# Mutating a nanobody against a Caudoviricetes helix-turn-helix protein

The target is a helix-turn-helix DNA binding domain protein from Caudoviricetes.

Target sequence: MERRFLLQELRNEVWDIWVPPSQLHGLPESADSVDELREAIEKFANRQTWQWWRHFRIVTKDGGRVERWKTKPGRAVKIRRKS

Starting nanobody, numbered sequentially: QVQLVESGGGLVQAGGSLRLSCAASGRTSSIHAIGWFRQAQGKEREFVATIFFFINFTYYTNSVKGRFTISRDDATNTVYLQMNSLKPEDTAIYYCAAIVKPKDIVVDDERSYKYWGQGTQVTVSS

This is the structural model for those sequences.
């Protein structure tokens, strides 16, 4: 029912607008583990047809940032946070 | 400093249509987006749809895609939610809400919305 982690996709980088990922691409909106969401992102990259980077983040239900990711067809890359 | 007033709720048969209005007043130039949430009796309030004013972007929850259309009239500072093919499951109090924060907007998260209207009841009978 209520999950510990959310997956969000960046919709507009200038305004920093995040949305739930499209269910048409088989991406879950939430999971009970970060590993489940990592796997989903990696599987999505293998289905992605658009050549430009798509950006995702994994957050806790209360809004804490856990991880950032970017994808291209066949590539999923975890973005290392820097201050 | 922003006031939002919903109107247009009512009773309608399943398969019918209804148009909700959200009229904004006050410091409306600070509004980045207006969205709709709904709350059925005994349930948590849930996201329905949002329209952004400075970019060409609308976003809908999956259960309303293809049936609901969000639009705006800048001359009157009013946002509309056209609801077609209504189902009993759409029965709820509908709230409009405004985003005024400059960054880190999560479209379906109530915490992104600072100002809220009073709600208007929509009841869909079978």
């Amino acid at each position: 029912m209520e999950r510990r982690f959310l997956l969000q996709e960046l919709r507009n980088e200038v305004w920093d607008i995040w949305v739930p990922p499209s269910q048409l691409h088989g991406l879950p909106e939430s999971a009970d583990s970060v590993d489940e969401l990592r796997e989903a992102i990696e599987k999505f990259a293998n289905r992605q047809t658009w050549q430009w980077w798509r950006h995702f983040r994994i957050v806790t239900k209360d809004g804490g940032r856990v991880e950032r990711w970017k994808t291209k067809p066949g590539r999923a890359v975890k973005i290392r946070r820097k201050s | 400093q922003v006031q939002l007033v919903e109107s247009g709720g009512g009773l309608v048969q399943a398969g019918g249509s209804l148009r909700l209005s959200c009229a904004a007043s006050g410091r409306t130039s600070s509004i980045h987006a207006i969205g709709w949430f709904r709350q059925a009796q005994g349930k948590e309030r849930e996201f329905v749809a949002t329209i952004f004013f400075f970019i060409n972007f609308t976003y809908y929850t999956n259960s309303v895609k293809g049936r609901f259309t969000i639009s705006r009239d800048d001359a009157t500072n009013t946002v509309y939610l056209q609801m077609n093919s209504l189902k009993p499951e759409d029965t709820a109090i509908y709230y409009c809400a405004a985003i005024v924060k400059p960054k880190d907007i999560v479209v379906d998260d109530e915490r992104s919305y600072k100002y809220w209207g009073q709600g208007t009841q929509v009841t869909v009978s079978s």

All structures and outcomes here are computed predictions, and none has been confirmed by experiment.

## Candidate 1

Mutating the binder's phenylalanine 57 to glycine and lysine 103 to glutamate greatly reduces predicted binding. In the baseline, initially the starting design, Phe57 in CDR2 lies against target Arg11 and Val19, while Lys103 in CDR3 only grazes target Trp15 and Asp16. No reliable complex emerges. Losing the ring and placing an acid near Asp16 are both plausible causes.

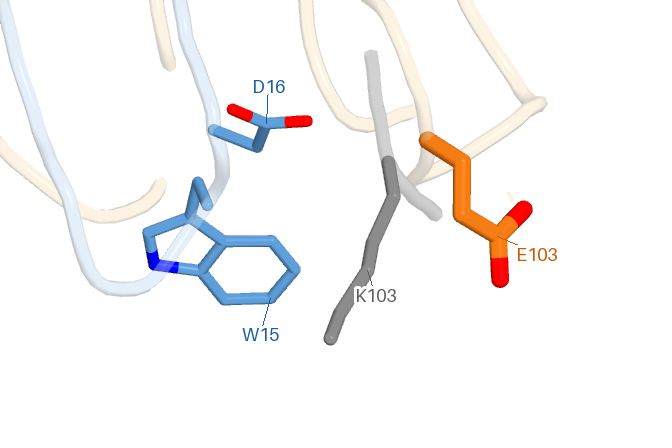
Lysine 103 to glutamate is overlaid on the baseline pose near target Trp15 and Asp16, with the old side chain gray, the new orange and target residues blue. In every panel, a dashed line is a polar contact in that particular model; the discussion ignores those that don't recur across predictions.

## Candidate 2

Tyrosine 59 to valine with valine 106 to proline is strongly disfavored by the calculation. Baseline Tyr59 in CDR2 covers target Val19 and Pro20, and Val106 in CDR3 meets target Gln8. The candidate's placement is uncertain, but valine offers less surface than tyrosine, and proline may distort a stretch that pairs with the target's backbone.

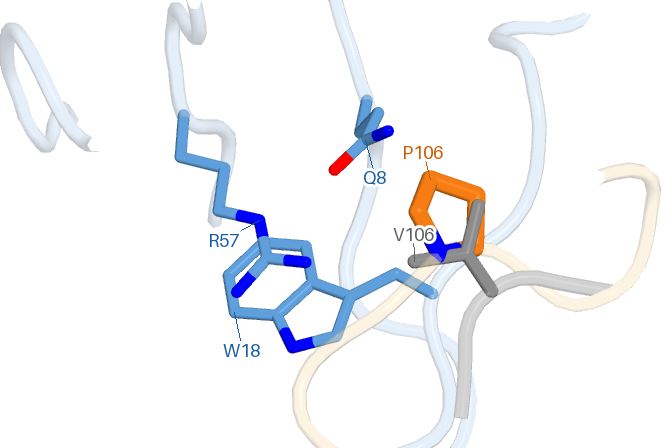
Valine 106 to proline is overlaid on the baseline pose near target Gln8, Trp18 and Arg57.

## Candidate 3

Together, phenylalanine 52 to tryptophan, aspartate 104 to histidine, isoleucine 105 to tyrosine and arginine 111 to tryptophan are predicted to destabilize the complex severely. Binder Phe52 and Ile105 originally touch target Ile17, Asp104 forms salt bridges with target Arg57 and Arg65, and Arg111 hydrogen-bonds to the target backbone at Lys61 and Asp62. The larger rings may not fit, though no dependable structure shows this.

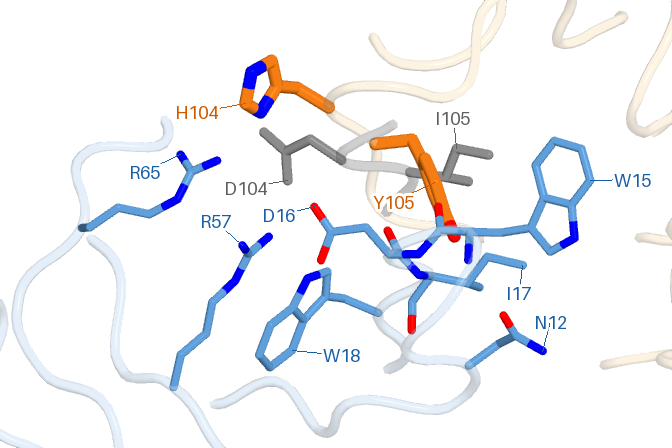
Isoleucine 105 to tyrosine and aspartate 104 to histidine are overlaid on the baseline pose near target Ile17, Arg57 and Arg65.

## Candidate 4

With tyrosine 59 to histidine, the nanobody is predicted to bind more weakly. Its position becomes uncertain, but the smaller, more polar ring probably covers the nonpolar target residues Val19 and Pro20 less well.

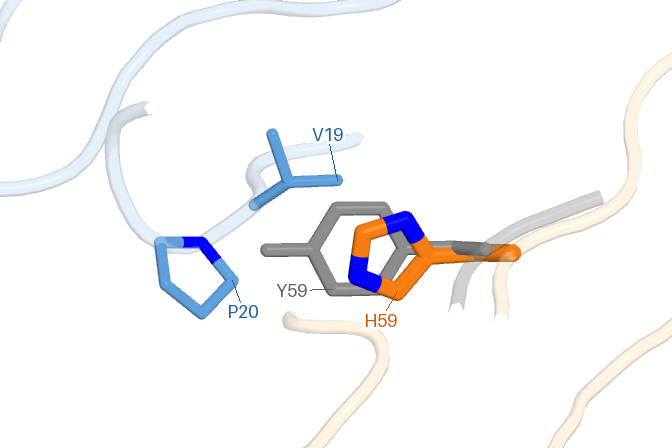
Tyrosine 59 to histidine is shown beside target Val19 and Pro20.

## Candidate 5

Combining isoleucine 55 to proline, tyrosine 59 to valine, isoleucine 105 to valine and aspartate 108 to tyrosine is computed to be highly unfavorable. Baseline Ile55 touches target Asn12, and Asp108 touches target Pro20. The new contacts cannot be assigned; losing the Tyr59 ring and constraining CDR2 with proline may both contribute.

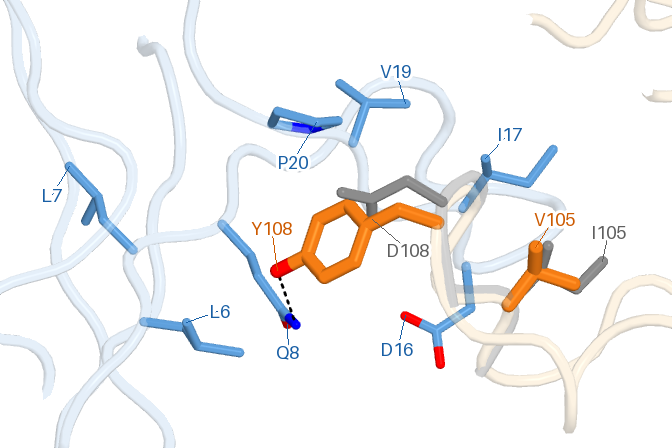
Isoleucine 105 to valine and aspartate 108 to tyrosine appear with target Gln8, Ile17 and Pro20.

## Candidate 6

Isoleucine 55 to valine, tyrosine 59 to lysine, lysine 103 to glycine and aspartate 108 to leucine sharply reduce predicted binding. No trustworthy arrangement results. One possible cost is that a flexible, charged chain replaces the aromatic cover over target Val19 and Pro20.

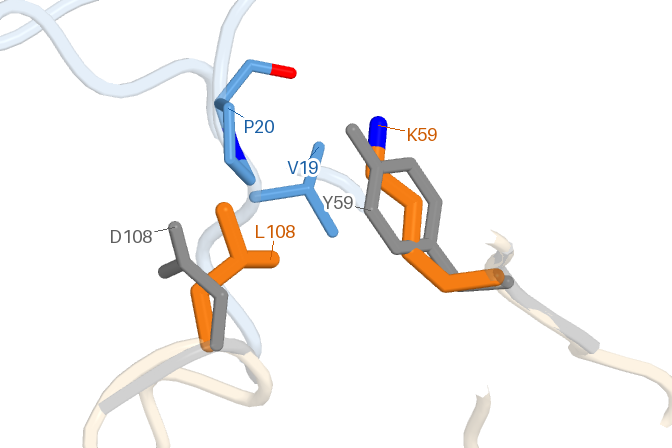
Tyrosine 59 to lysine and aspartate 108 to leucine are overlaid on the baseline pose near target Val19 and Pro20.

## Candidate 7

Proline 102 to arginine improves predicted binding and enters the baseline. This CDR3 proline scarcely reaches target Trp15, whereas arginine rests against it, and binder Ile55 now touches it too. Arginine's long chain and flat, cationic tip suit an indole ring, which may explain the gain despite a lost hydrogen bond between the backbones of binder Asp104 and target Asp16.

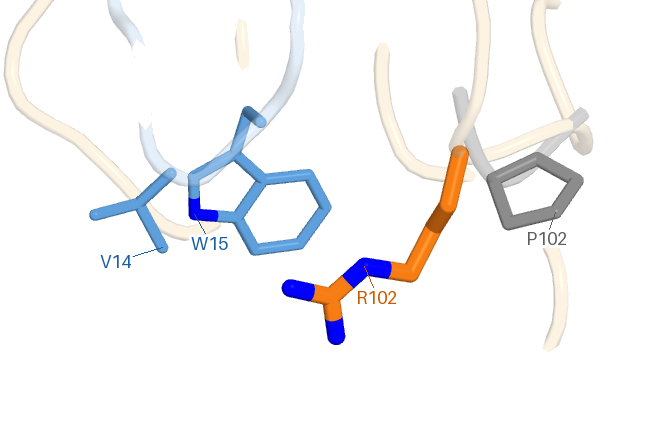
Proline 102 to arginine is shown beside target Val14 and Trp15.

## Candidate 8

Aspartate 104 to glutamine is disfavored by the calculation. Glutamine keeps the backbone hydrogen bond to target Asp16 and removes a like charge beside it, but forfeits the salt bridges to target Arg57 and Arg65. Engaging neither arginine probably costs more than the relief of repulsion returns.

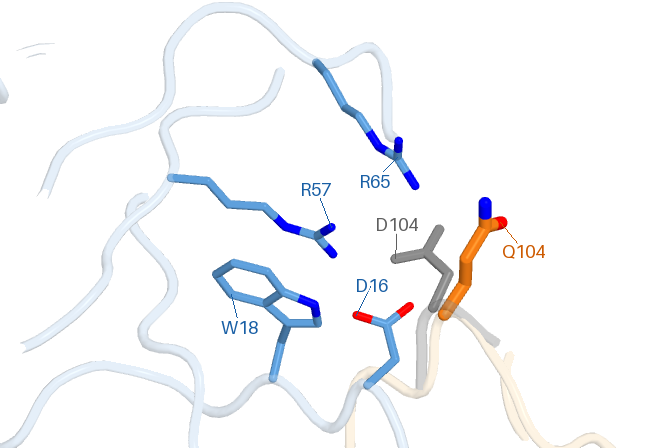
Aspartate 104 to glutamine appears with target Asp16, Arg57 and Arg65.

## Candidate 9

A candidate carrying phenylalanine 52 to tyrosine, phenylalanine 57 to tryptophan, arginine 102 to tryptophan and isoleucine 105 to alanine is predicted to bind far more weakly. The replaced residues contact target Arg11, Trp15, Ile17 and Val19, so much of the packing is at stake. With no credible binding geometry, the cause remains unresolved.

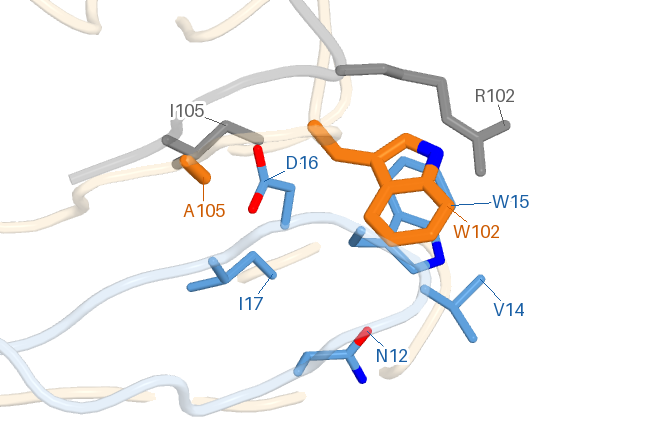
Isoleucine 105 to alanine and arginine 102 to tryptophan are overlaid on the baseline pose near target Trp15 and Ile17.

## Candidate 10

Isoleucine 105 to asparagine and aspartate 108 to asparagine are together predicted to stabilize the complex, and both are carried forward. Binder Asn105 loses the packing against target Ile17 but retains backbone pairing with target Asp16 and Trp18, which needs no hydrophobic side chain. Asn108 still touches target Pro20. These contacts do not explain the gain.

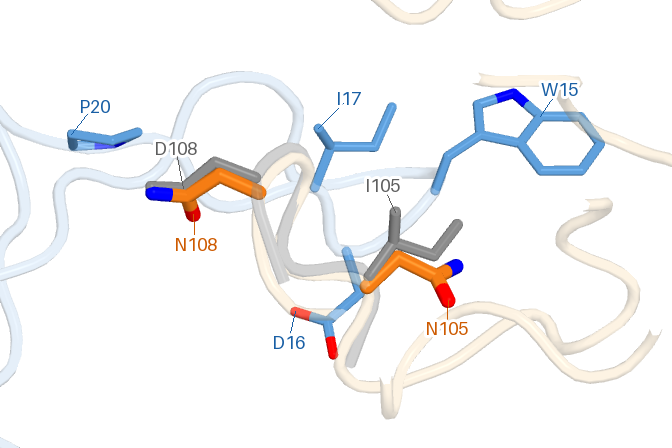
Isoleucine 105 to asparagine and aspartate 108 to asparagine appear with target Asp16, Ile17 and Pro20.

## Candidate 11

Phenylalanine 57 to tyrosine leaves predicted binding essentially unchanged, so the baseline keeps phenylalanine. Either ring lies against target Arg11 and Val19. The added hydroxyl and a lost contact with target Ile17 appear to matter little overall.

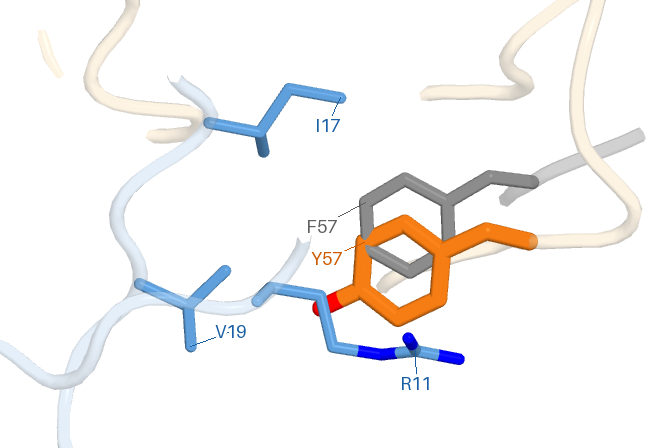
Phenylalanine 57 to tyrosine is shown beside target Arg11, Ile17 and Val19.

## Candidate 12

Asparagine 105 to tryptophan is computed to be very unfavorable. Yet tryptophan keeps the backbone pairing and adds packing against target Trp15 and Ile17, while binder Asp104 regains its bond to the backbone of target Asp16. The contacts leave the loss unexplained, although fitting so large a ring may introduce strain.

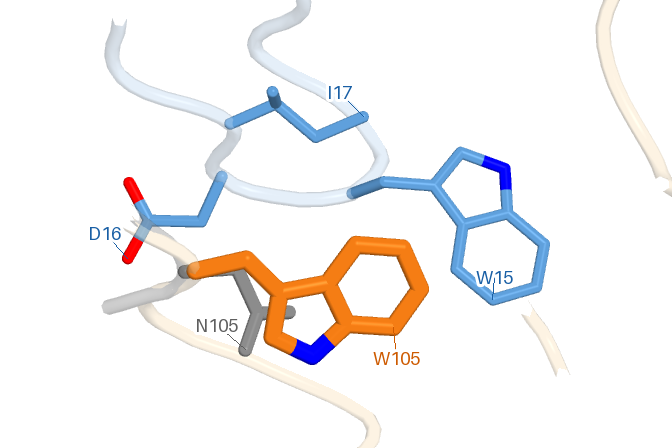
Asparagine 105 to tryptophan appears with target Trp15, Asp16 and Ile17.

## Candidate 13

With isoleucine 55 to phenylalanine, tyrosine 59 to tryptophan, arginine 102 to serine and arginine 111 to leucine, predicted binding is reduced. Binder Phe55 gains contact with target Ile17, and Trp59 still covers target Val19 and Pro20. However, Ser102 only brushes target Trp15, and leucine cannot make arginine's hydrogen bonds to the target loop at Lys61 and Asp62. The lost arginine contacts plausibly outweigh the added packing.

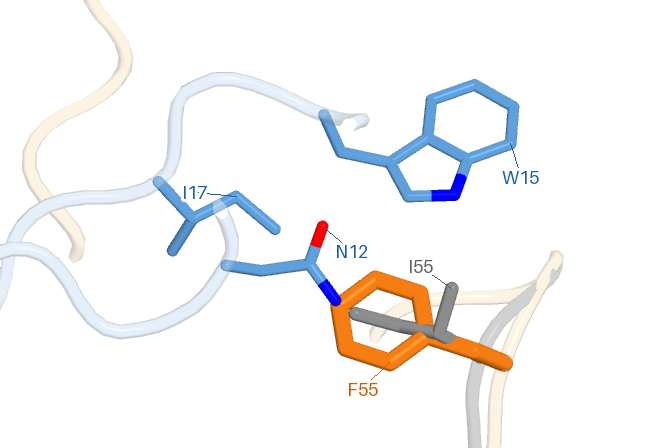
Isoleucine 55 to phenylalanine is shown beside target Asn12, Trp15 and Ile17.

## Candidate 14

The combination of phenylalanine 52 to tryptophan, arginine 102 to glutamine, asparagine 105 to glutamine and asparagine 108 to arginine is heavily disfavored by the calculation. The modelled complex is too uncertain to interpret. Crowding near target Ile17 and Pro20, or poorer coverage of target Trp15, could be responsible.

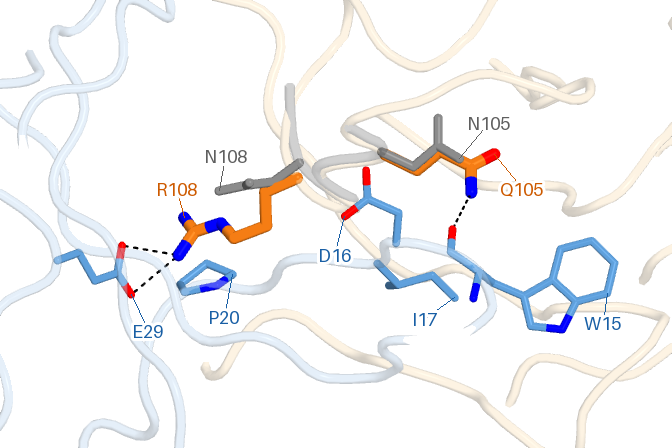
Asparagine 105 to glutamine and asparagine 108 to arginine appear with target Ile17, Pro20 and Glu29.

## Candidate 15

Aspartate 104 to arginine with arginine 111 to tyrosine is predicted to destabilize the complex greatly. The binder cannot be placed reliably. A positive charge would probably repel target Arg57 and Arg65, the aspartate's former partners, and tyrosine may not reproduce the bonds to target Lys61 and Asp62.

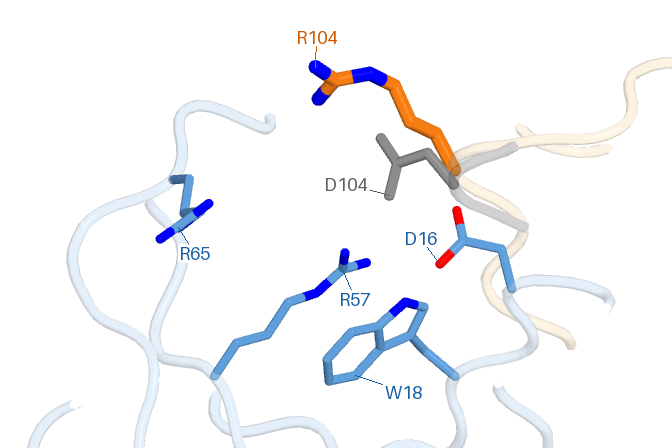
Aspartate 104 to arginine is shown beside target Asp16, Arg57 and Arg65.

## Candidate 16

With phenylalanine 53 to tyrosine, the nanobody is predicted to bind more tightly and becomes the baseline. Neither ring at this CDR2 position makes consistent contact with the target, so the effect may be indirect, perhaps through loop shape.

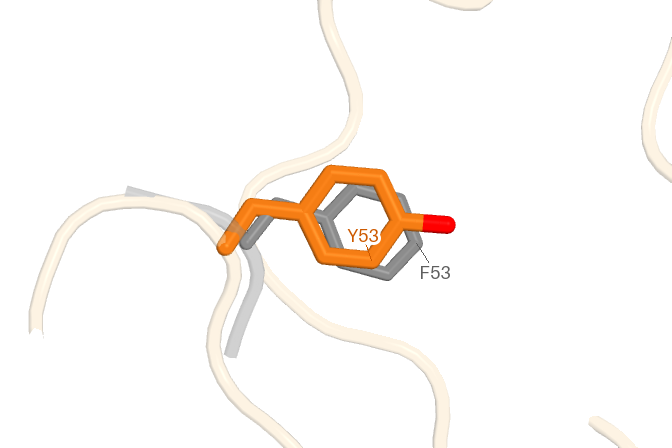
Phenylalanine 53 to tyrosine is shown with no target residue close enough to draw.

## Candidate 17

Histidine 32 to valine, threonine 58 to isoleucine, lysine 101 to glycine and aspartate 104 to asparagine are jointly computed to be favorable, and all are kept. Val32 in CDR1 maintains contact with target Trp15, while binder positions 58 and 101 have no persistent target contact before or after. Asn104 gives up the salt bridges but keeps its backbone bond to target Asp16 and, unlike glutamine, hydrogen-bonds to target Arg57. That bond may make neutrality tolerable, but no single mutation can be credited.

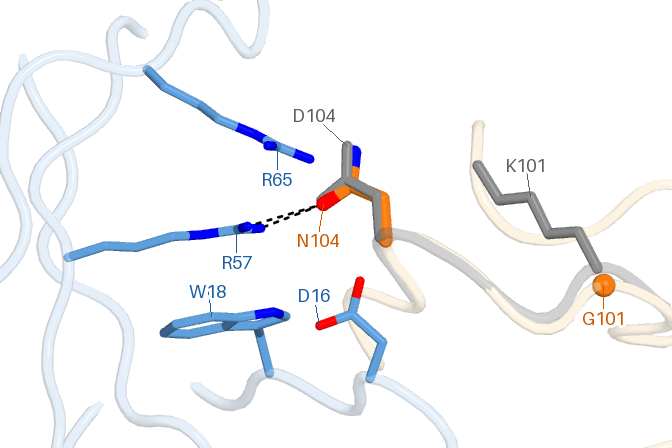
Aspartate 104 to asparagine and lysine 101 to glycine appear with target Asp16, Arg57 and Arg65.

## The final design and the target's preferences

Candidate 17 is the best design overall, with predicted binding greatly improved over the start.

Final sequence: QVQLVESGGGLVQAGGSLRLSCAASGRTSSIVAIGWFRQAQGKEREFVATIFYFINFIYYTNSVKGRFTISRDDATNTVYLQMNSLKPEDTAIYYCAAIVGRKNNVVNDERSYKYWGQGTQVTVSS

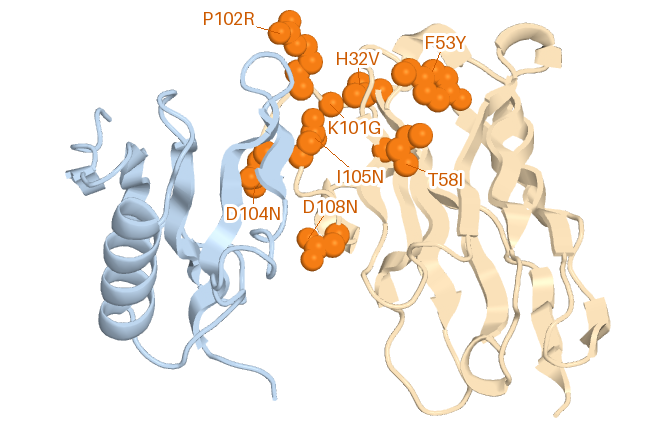
The final complex shows the target in pale blue, the binder in pale orange and side chains that differ from the start as orange spheres.

The predictions favor a CDR3 that pairs with the target strand, through the backbones of binder residues 105 and 107 and target Asp16 and Trp18. Asparagine suits position 105, and in the final complex it also touches target Ile17 and bonds to the backbone of target Trp15. Nearby, they favor arginine at 102 against Trp15 and a short polar residue at 104, aspartate or asparagine, that engages target Arg57. Binder Arg111 holds the target loop at Lys61 and Asp62, though it is never mutated alone.

Packing surrounds this pairing. Binder Val32, Phe52, Phe54 and Ile55 cover target Asn12, Trp15 and Ile17, while binder Val106 and Asn108 meet target Gln8 and Pro20. Around target Val19, the predictions favor aromatic rings: phenylalanine or tyrosine at 57, and tyrosine over histidine at 59.

The calculations argue directly against tryptophan at 105 and glutamine at 104. Less certainly, because other mutations accompany them, they disfavor arginine at 104, proline at 55 or 106, a larger ring at 52, and loss of the ring at 57 or 59. Extra contacts alone do not ensure better predicted binding.